# Fitting a minibinder to a cAMP-binding domain

How does a small protein cover a surface where greasy side chains lie among polar and charged ones? Burying hydrocarbon is favorable, but a polar group that loses its water needs a new partner. That is the problem posed by this largely helical site on a Proteiniclasticum cAMP-binding domain, of the kind found in CRP or the regulatory subunits of cAMP-dependent protein kinases.

Target sequence: MPNSRKKLHREVSSDFLMRLPIFHGMSENEVLQFISSVHGYYASFDKGEFIGREGEMISGIGVLLNGMASVFKENAAGERHRMAVLNPGDIFGEVAVYTGEHWTASVMAEEPSSVLILPRPQLLHLNDSSGASAVFQINMVKLISRKALKLNQKLEILSMRSLRRKLIRLFQIERKSQKQNPLILPMNREELAEYLQVSRPALSRELTNMKQDRLIDFSRNKFYISDQLAEME

Starting 82-residue binder: MKKKKKIRKRTHEETLKALIKMLESIVDYMEKNKDNPNIKKIIKELLRELKEFQKVVKDQGISKKFFKKPKKLAKRLKKLLK

Predicted complex (target, then binder):
Amino acid sequence: MPNSRKKLHREVSSDFLMRLPIFHGMSENEVLQFISSVHGYYASFDKGEFIGREGEMISGIGVLLNGMASVFKENAAGERHRMAVLNPGDIFGEVAVYTGEHWTASVMAEEPSSVLILPRPQLLHLNDSSGASAVFQINMVKLISRKALKLNQKLEILSMRSLRRKLIRLFQIERKSQKQNPLILPMNREELAEYLQVSRPALSRELTNMKQDRLIDFSRNKFYISDQLAEME
Amino acid sequence: MKKKKKIRKRTHEETLKALIKMLESIVDYMEKNKDNPNIKKIIKELLRELKEFQKVVKDQGISKKFFKKPKKLAKRLKKLLK
Repeated sequence: MPNSRKKLHREVSSDFLMRLPIFHGMSENEVLQFISSVHGYYASFDKGEFIGREGEMISGIGVLLNGMASVFKENAAGERHRMAVLNPGDIFGEVAVYTGEHWTASVMAEEPSSVLILPRPQLLHLNDSSGASAVFQINMVKLISRKALKLNQKLEILSMRSLRRKLIRLFQIERKSQKQNPLILPMNREELAEYLQVSRPALSRELTNMKQDRLIDFSRNKFYISDQLAEME
Repeated sequence: MKKKKKIRKRTHEETLKALIKMLESIVDYMEKNKDNPNIKKIIKELLRELKEFQKVVKDQGISKKFFKKPKKLAKRLKKLLK
């Protein structure tokens, strides 16, 4: 247990850190001072190593600096359900830090990875009198709010009666968000089918039917949305 | 497929709880640091974010029980601007 927590001086450029959403609006000095003030530390993980294990005490908010990790839950039968893939710049553990004391999902390095850890006790009791702590907190509110909003939108889509209604609502949401036509979905067909909880053949058939009905046109991840579809209720 | 729906619903509620606890922590911090001149600018920004979040959540039909505390927190923030 004590050996897993190690204060390693960073090898990450300050430019990379300053581009992270959690540090938006902070100068280089403010970012470095904030990390120090919360006792942030760097840790390395080999392929297959747990960065956090579901049910164990959470170390803090993690930021993947290099490498790749996966987030998953296990059921009682030991089956793993992958929830996300983490790439450099992605943060994790942010929900669990503020709602409880334990990891709500497991995080495993899929290749050699380095992580910045912002410890939970310091995040809950920020006593830095500079403005940097408040800026960080605002950034975290924005990030978690956007996550809650996107999750609620997904629940709305999945509540629709049919696959066509799910797709119509998804396209309406994306057109409004991207403010362009054609829009570009950030998902391939396999990912989209999983997102909508349908088989890939069912998805492909419905997209073809909607094209035949002149509601959409598409090529790969590009989708032209008709004015008729955009105005459907 | 019921297991995936149950996990996502649980994740949504956990995210809302995290937001509320984070807001509580931020307001506590701002009250303790009310003499810092940078705080008023940040309070105004946070109030703006709370308003936008409230509008979107109302439009999407999220349960209002998750927003009682944010309303109380917004009142505390407004007192700090006086």

All structures and binding effects here are computed predictions, not measurements. Substitutions are always in the binder, and each step is compared with the working design, the best so far.

## Step 1: E49H + Q60M

E49, in binder helix 2, forms a salt bridge with target K142, and loop residue Q60 hydrogen-bonds to target N152. Is binding preserved, improved, or reduced following E49H + Q60M?

Prediction: Reduced. The variant has no reliable pose. Histidine lacks the negative charge and methionine is a poor hydrogen-bond partner, so either substitution could be responsible.

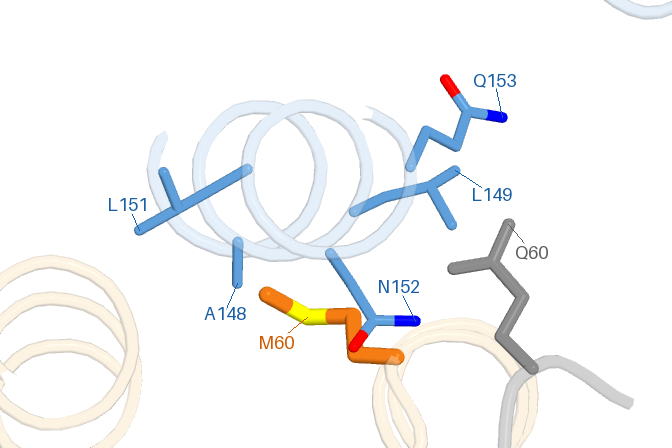
Q60M laid onto the earlier pose near target L149, N152 and Q153, with the old side chain gray, the new one orange and target residues blue. These views use one predicted model apiece and draw its polar contacts as dashes; the description keeps to bonds found in a majority of the models.

## Step 2: S25N + L46A

S25, in binder helix 1, grazes target L124 and Q137, while L46 in helix 2 rests on target I138 and V141. Does S25N + L46A affect binding?

Prediction: It seems to, and binding improves. N25 brushes target Y98, L123, L124 and L126, and A46 keeps only I138. Binder L19 gains target I144 and binder I42 gains G131, though binder T15 loses contacts. The smaller alanine may let the helices settle differently, but neither substitution is tested alone. Both enter the working design.

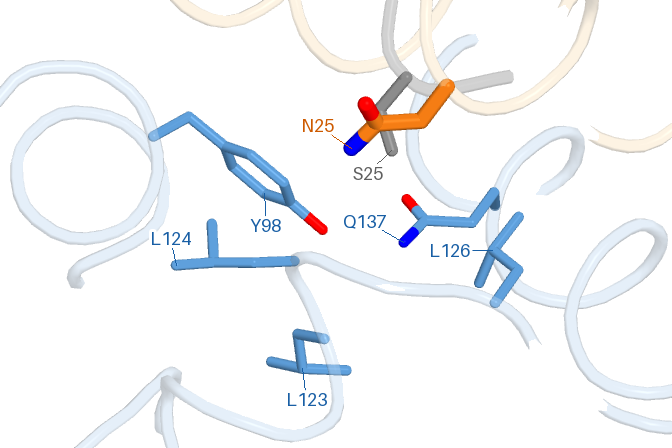
S25N beside target Y98, L124 and Q137.

## Step 3: L23K + D59W

L23, in binder helix 1, lies against target V141; loop residue D59 has no steady partner on the target. What is the verdict on L23K + D59W?

Prediction: Detrimental. No convincing complex emerges. Burying a charged lysine against valine is a plausible cost, although the bulky tryptophan may contribute.

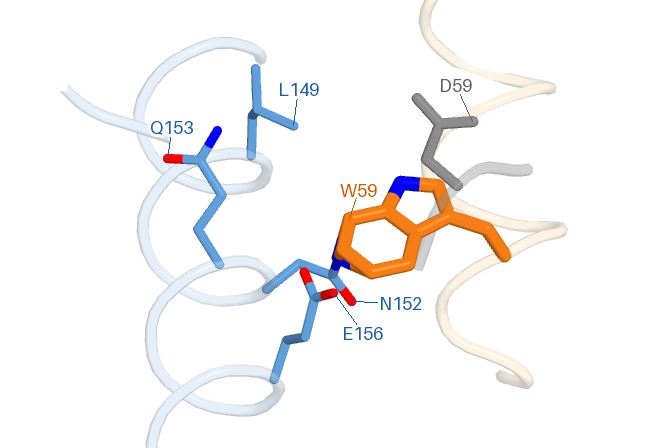
D59W near target L149, N152 and E156.

## Step 4: N25Y

Binder N25 only skims target Y98 and the nearby leucines. How would you rate N25Y: helps, hurts, or neutral?

Prediction: Neutral. The ring packs against target Y98 and L124, and binder T15 regains its contacts, but binder I42 and A46 lose some of theirs. Gains along one helix may cancel losses along the other. Asparagine stays.

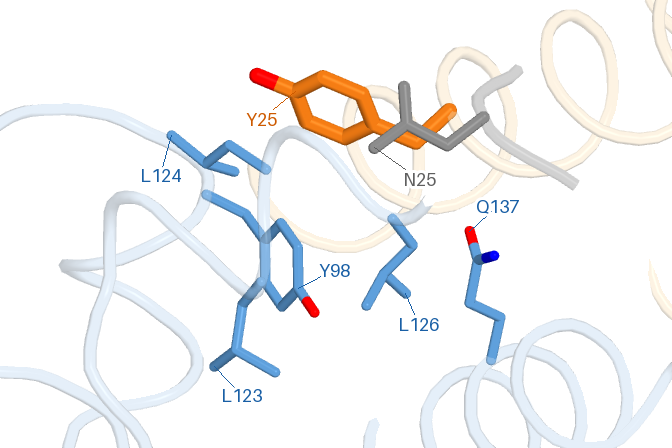
N25Y with target Y98, L124 and Q137.

## Step 5: A18Q + Q60A

A18, in binder helix 1, sits against target V95, and binder Q60 against target N152. Does A18Q + Q60A make this a weaker binder?

Prediction: Yes, weaker. The binder's placement becomes uncertain. Glutamine may be too large and polar for the spot beside V95, while alanine gives up the reach of Q60. Both variants that replace Q60 fare worse, but each carries a second substitution.

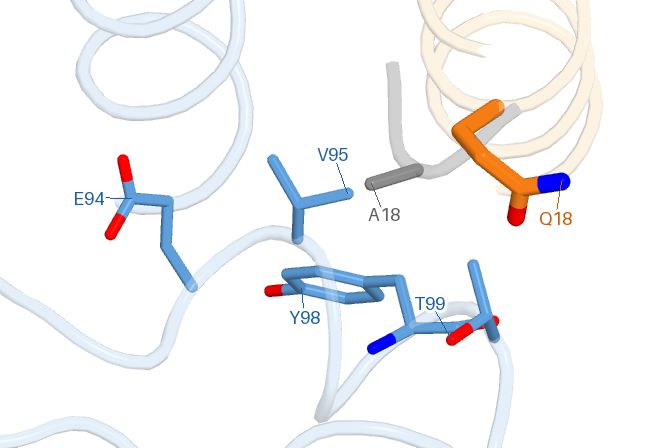
A18Q near target V95, Y98 and T99.

## Step 6: K3V + N25Q + E45D

In binder helix 1, K3 makes no lasting target contact and N25 only light ones. E45, in helix 2, lies on target I138 and forms a salt bridge with K142. How does K3V + N25Q + E45D stack up against the working design?

Prediction: Ahead of it. Q25 hydrogen-bonds to target Q137 and the backbone of L124, and the backbone of binder M22 also bonds to Q137. V3 has no steady partner, and D45 loses the salt bridge. Glutamine's extra methylene probably brings its amide within reach, though the credit cannot be divided. All three carry forward.

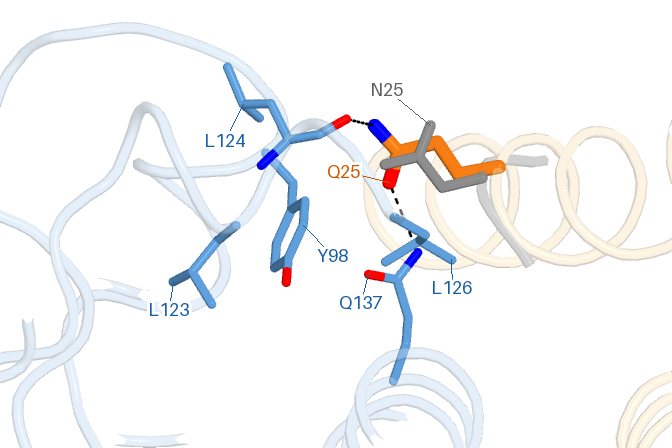
N25Q among target Y98, L124 and Q137.

## Step 7: E14Y + E49I

E14, in binder helix 1, lightly touches target V95, T99 and T104, and binder E49 leans on target K142. After E14Y + E49I, is binding preserved, improved, or reduced?

Prediction: Greatly reduced. There is no dependable pose to inspect. Removing two acids may make the lysine-rich binder less suited to the target's basic residues, or the tyrosine may simply not fit.

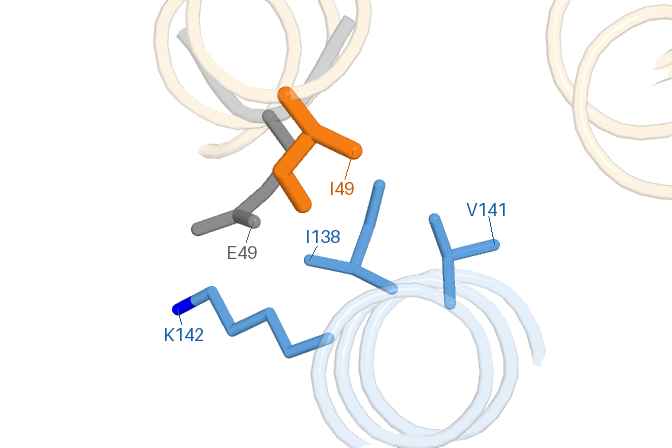
E49I beside target I138, V141 and K142.

## Step 8: L19Y + Q25N + Y29Q

All three positions lie in binder helix 1. L19 contacts target V141, I144 and S145; Q25 bonds to target L124 and Q137; Y29 covers target L126 and A134 and bonds to the backbone of D128. Does L19Y + Q25N + Y29Q change binding?

Prediction: It seems to, and binding weakens sharply. Y19 keeps only S145, N25 loses both hydrogen bonds, and Q29 makes just glancing contacts. Nonpolar packing and polar anchoring disappear together, which likely explains the size of the drop.

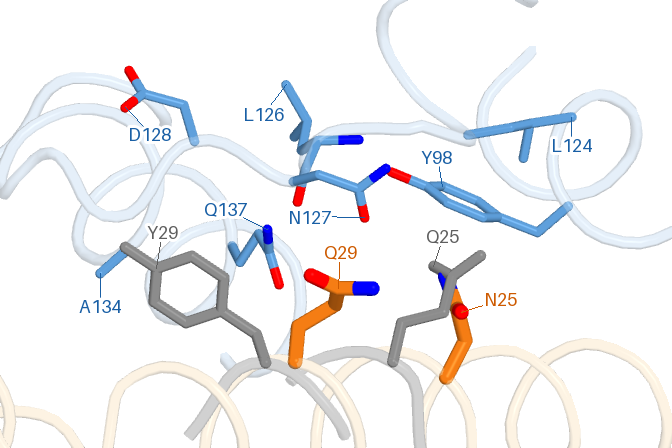
Y29Q + Q25N near target L124, L126, D128, A134 and Q137.

## Step 9: R8S + E49R

R8, in binder helix 1, touches target L155 and sits near the like-charged K154. Binder E49 rests on target K142. What is your verdict on R8S + E49R?

Prediction: Detrimental. S8 escapes the repulsion but hardly touches the target. R49 packs against target V141 and K142, placing two positive charges together. One repulsion seems to be traded for another, and new contacts from binder K4 and H12 do not make up for it.

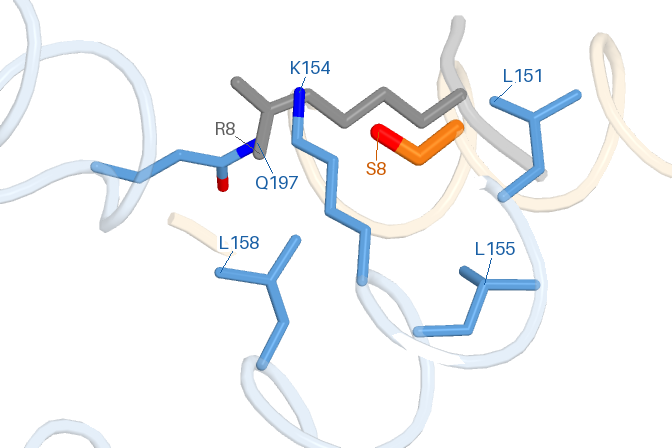
R8S near target K154, L155 and L158.

## Step 10: T11V

T11, in binder helix 1, makes only faint contact with target M83 and L151. Does T11V help, hurt, or do neither?

Prediction: It hurts badly. The model no longer places the binder with confidence, and the contacts do not explain why. Valine is about the size of threonine, so the missing hydroxyl may matter, perhaps for the binder's own structure.

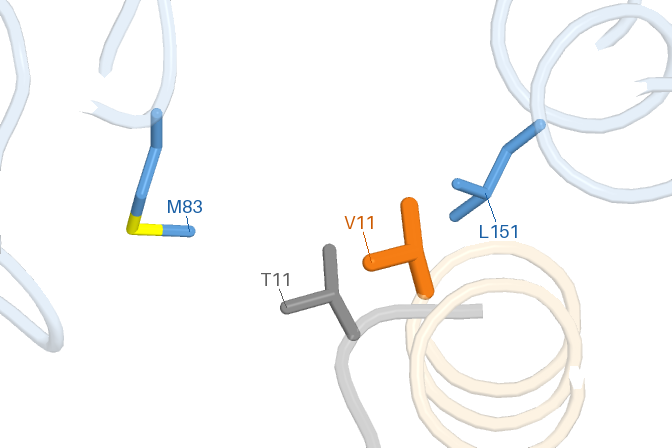
T11V laid onto the earlier pose beside target M83 and L151.

## Step 11: L19F

Binder L19 nestles against target V141, I144 and S145. Does L19F weaken binding?

Prediction: Yes, severely. F19 touches the same three residues, but binder M22 loses its contacts with target Q137, and binder Q25 its hydrogen bond there. The larger ring may nudge helix 1 out of position. This also fits the tyrosine in step 8, which suggests that being hydrophobic is not enough when the shape differs.

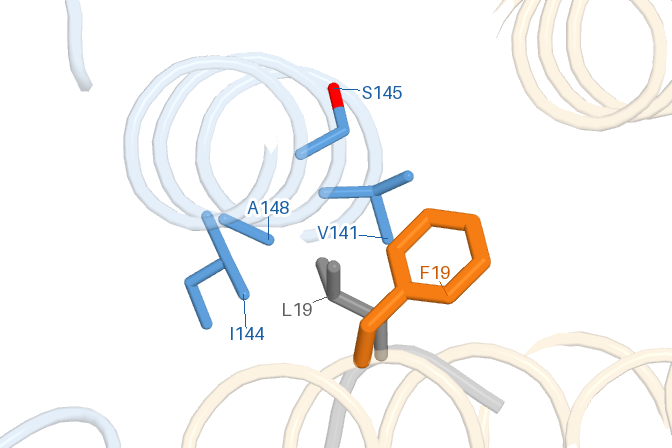
L19F against target V141, I144 and S145.

## Step 12: K4Y + N38R

K4, early in binder helix 1, has no consistent target contact, and N38 in helix 2 just brushes target S130. Where does K4Y + N38R stand against the working design?

Prediction: Ahead of it. Y4 packs against target L155. R38 forms a salt bridge with target E30, hydrogen-bonds to the backbones of G25 and S130, and lies on V135. The pose shifts, bringing binder I39 and I43 onto target I138, while the backbone bond from binder M22 is lost. New anchors at opposite ends of the interface probably outweigh the losses, and both substitutions are kept.

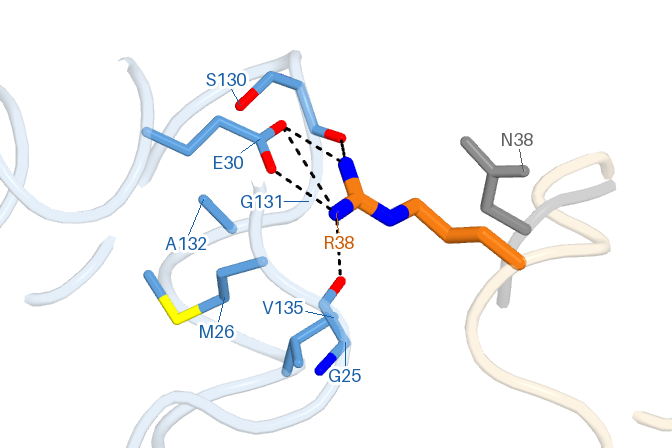
N38R near target G25, E30, S130 and V135, with the old binder laid onto the new pose.

## Step 13: Q25N + Y29N

Binder Q25 now bonds to target Q137 and the backbones of L123 and L124. Binder Y29 covers target G131 and A134 and bonds to the G131 backbone. Does Q25N + Y29N preserve, improve, or reduce binding?

Prediction: It reduces binding. N25 makes only slight contact, and N29 finds a hydrogen bond to target S133 but loses the ring's packing. Binder I39 and I43 come off target I138. As in step 8, the smaller amides seem unable to replace glutamine's reach and tyrosine's surface.

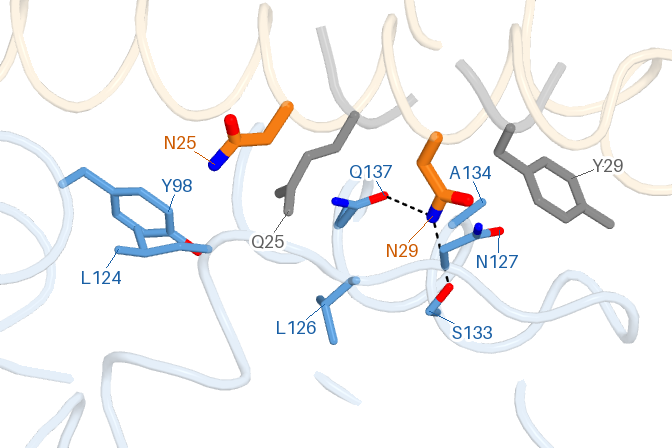
Y29N + Q25N near target L124, S133, A134 and Q137.

## Step 14: M22I

M22, in binder helix 1, lies among target Y98, M140, V141 and I144. Does M22I have any effect on binding?

Prediction: It seems to, and binding improves. I22 keeps Y98 and V141, adds Q137, and gives up M140 and I144. The contacts alone do not explain the gain; a branched, less flexible side chain may lose less freedom on binding. I22 joins the working design.

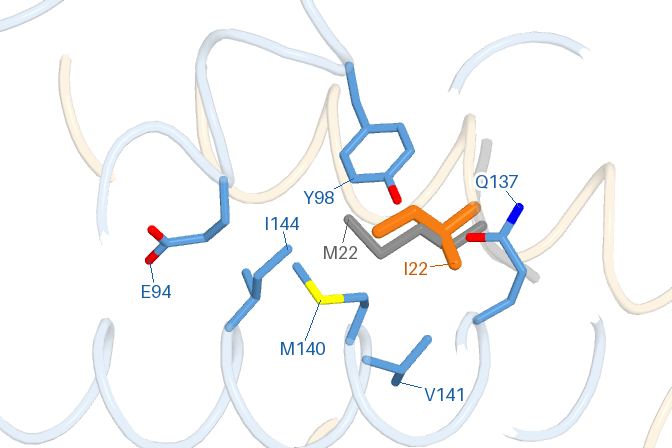
M22I among target Y98, Q137, M140, V141 and I144.

## Step 15: R38F + E49R

Binder R38 engages target E30, V135 and the G25 backbone. Binder E49 lies against target K142 and now forms a salt bridge with R146. What is the verdict on R38F + E49R?

Prediction: Strongly detrimental. No trustworthy pose remains. Phenylalanine cannot supply arginine's charge or hydrogen bonds, and R49 would face two basic target residues. Losing both salt bridges is the likely cause.

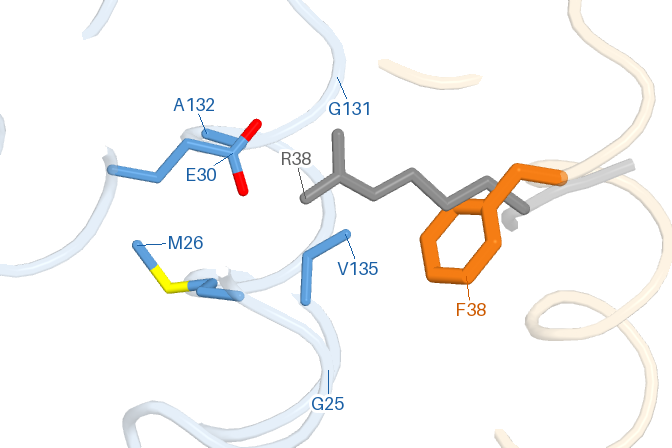
R38F laid onto the earlier pose near target G25, E30 and V135.

## What the target asks of a binder

The best design comes from step 14 and differs from the start by K3V + K4Y + M22I + S25Q + N38R + E45D + L46A. It is predicted to bind far better than the start, through a confidently modelled interface.

Final binder: MKVYKKIRKRTHEETLKALIKILEQIVDYMEKNKDNPRIKKIIKDALRELKEFQKVVKDQGISKKFFKKPKKLAKRLKKLLK

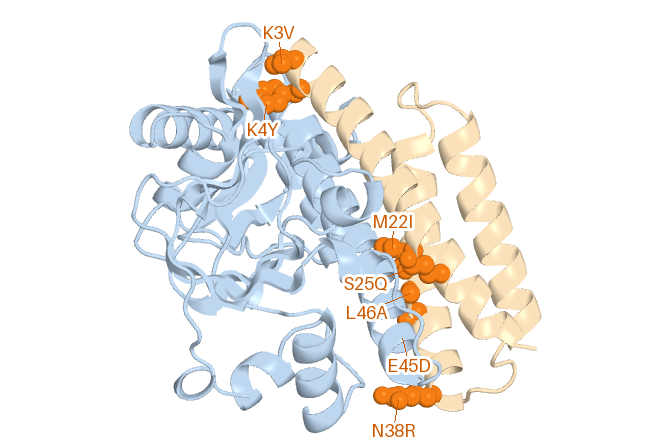
The final complex, with the target pale blue, the binder pale orange, and side chains that differ from the start as orange spheres.

The predictions favor a compact aliphatic center: binder L19 and I22 against target V141 and its neighbors, and binder I26, I39, I42 and I43 around target I138. Small alanines suit binder positions 18 and 46, while tyrosines at 4 and 29 cover the target near L155 and A134.

Around that center, they favor polar side chains with matching reach and charge. Binder Q25 bridges target L124 and Q137, binder R38 pairs with target E30, binder E49 faces target K142 and R146, and binder Q60 bonds to target N152. These preferences come from combined substitutions, so each is less certain by itself.

The clearest predicted penalties are an aromatic ring at binder position 19 and valine in place of T11. More tentatively, avoid lysine at 23, a shorter amide at 25, and loss of the acid at 49.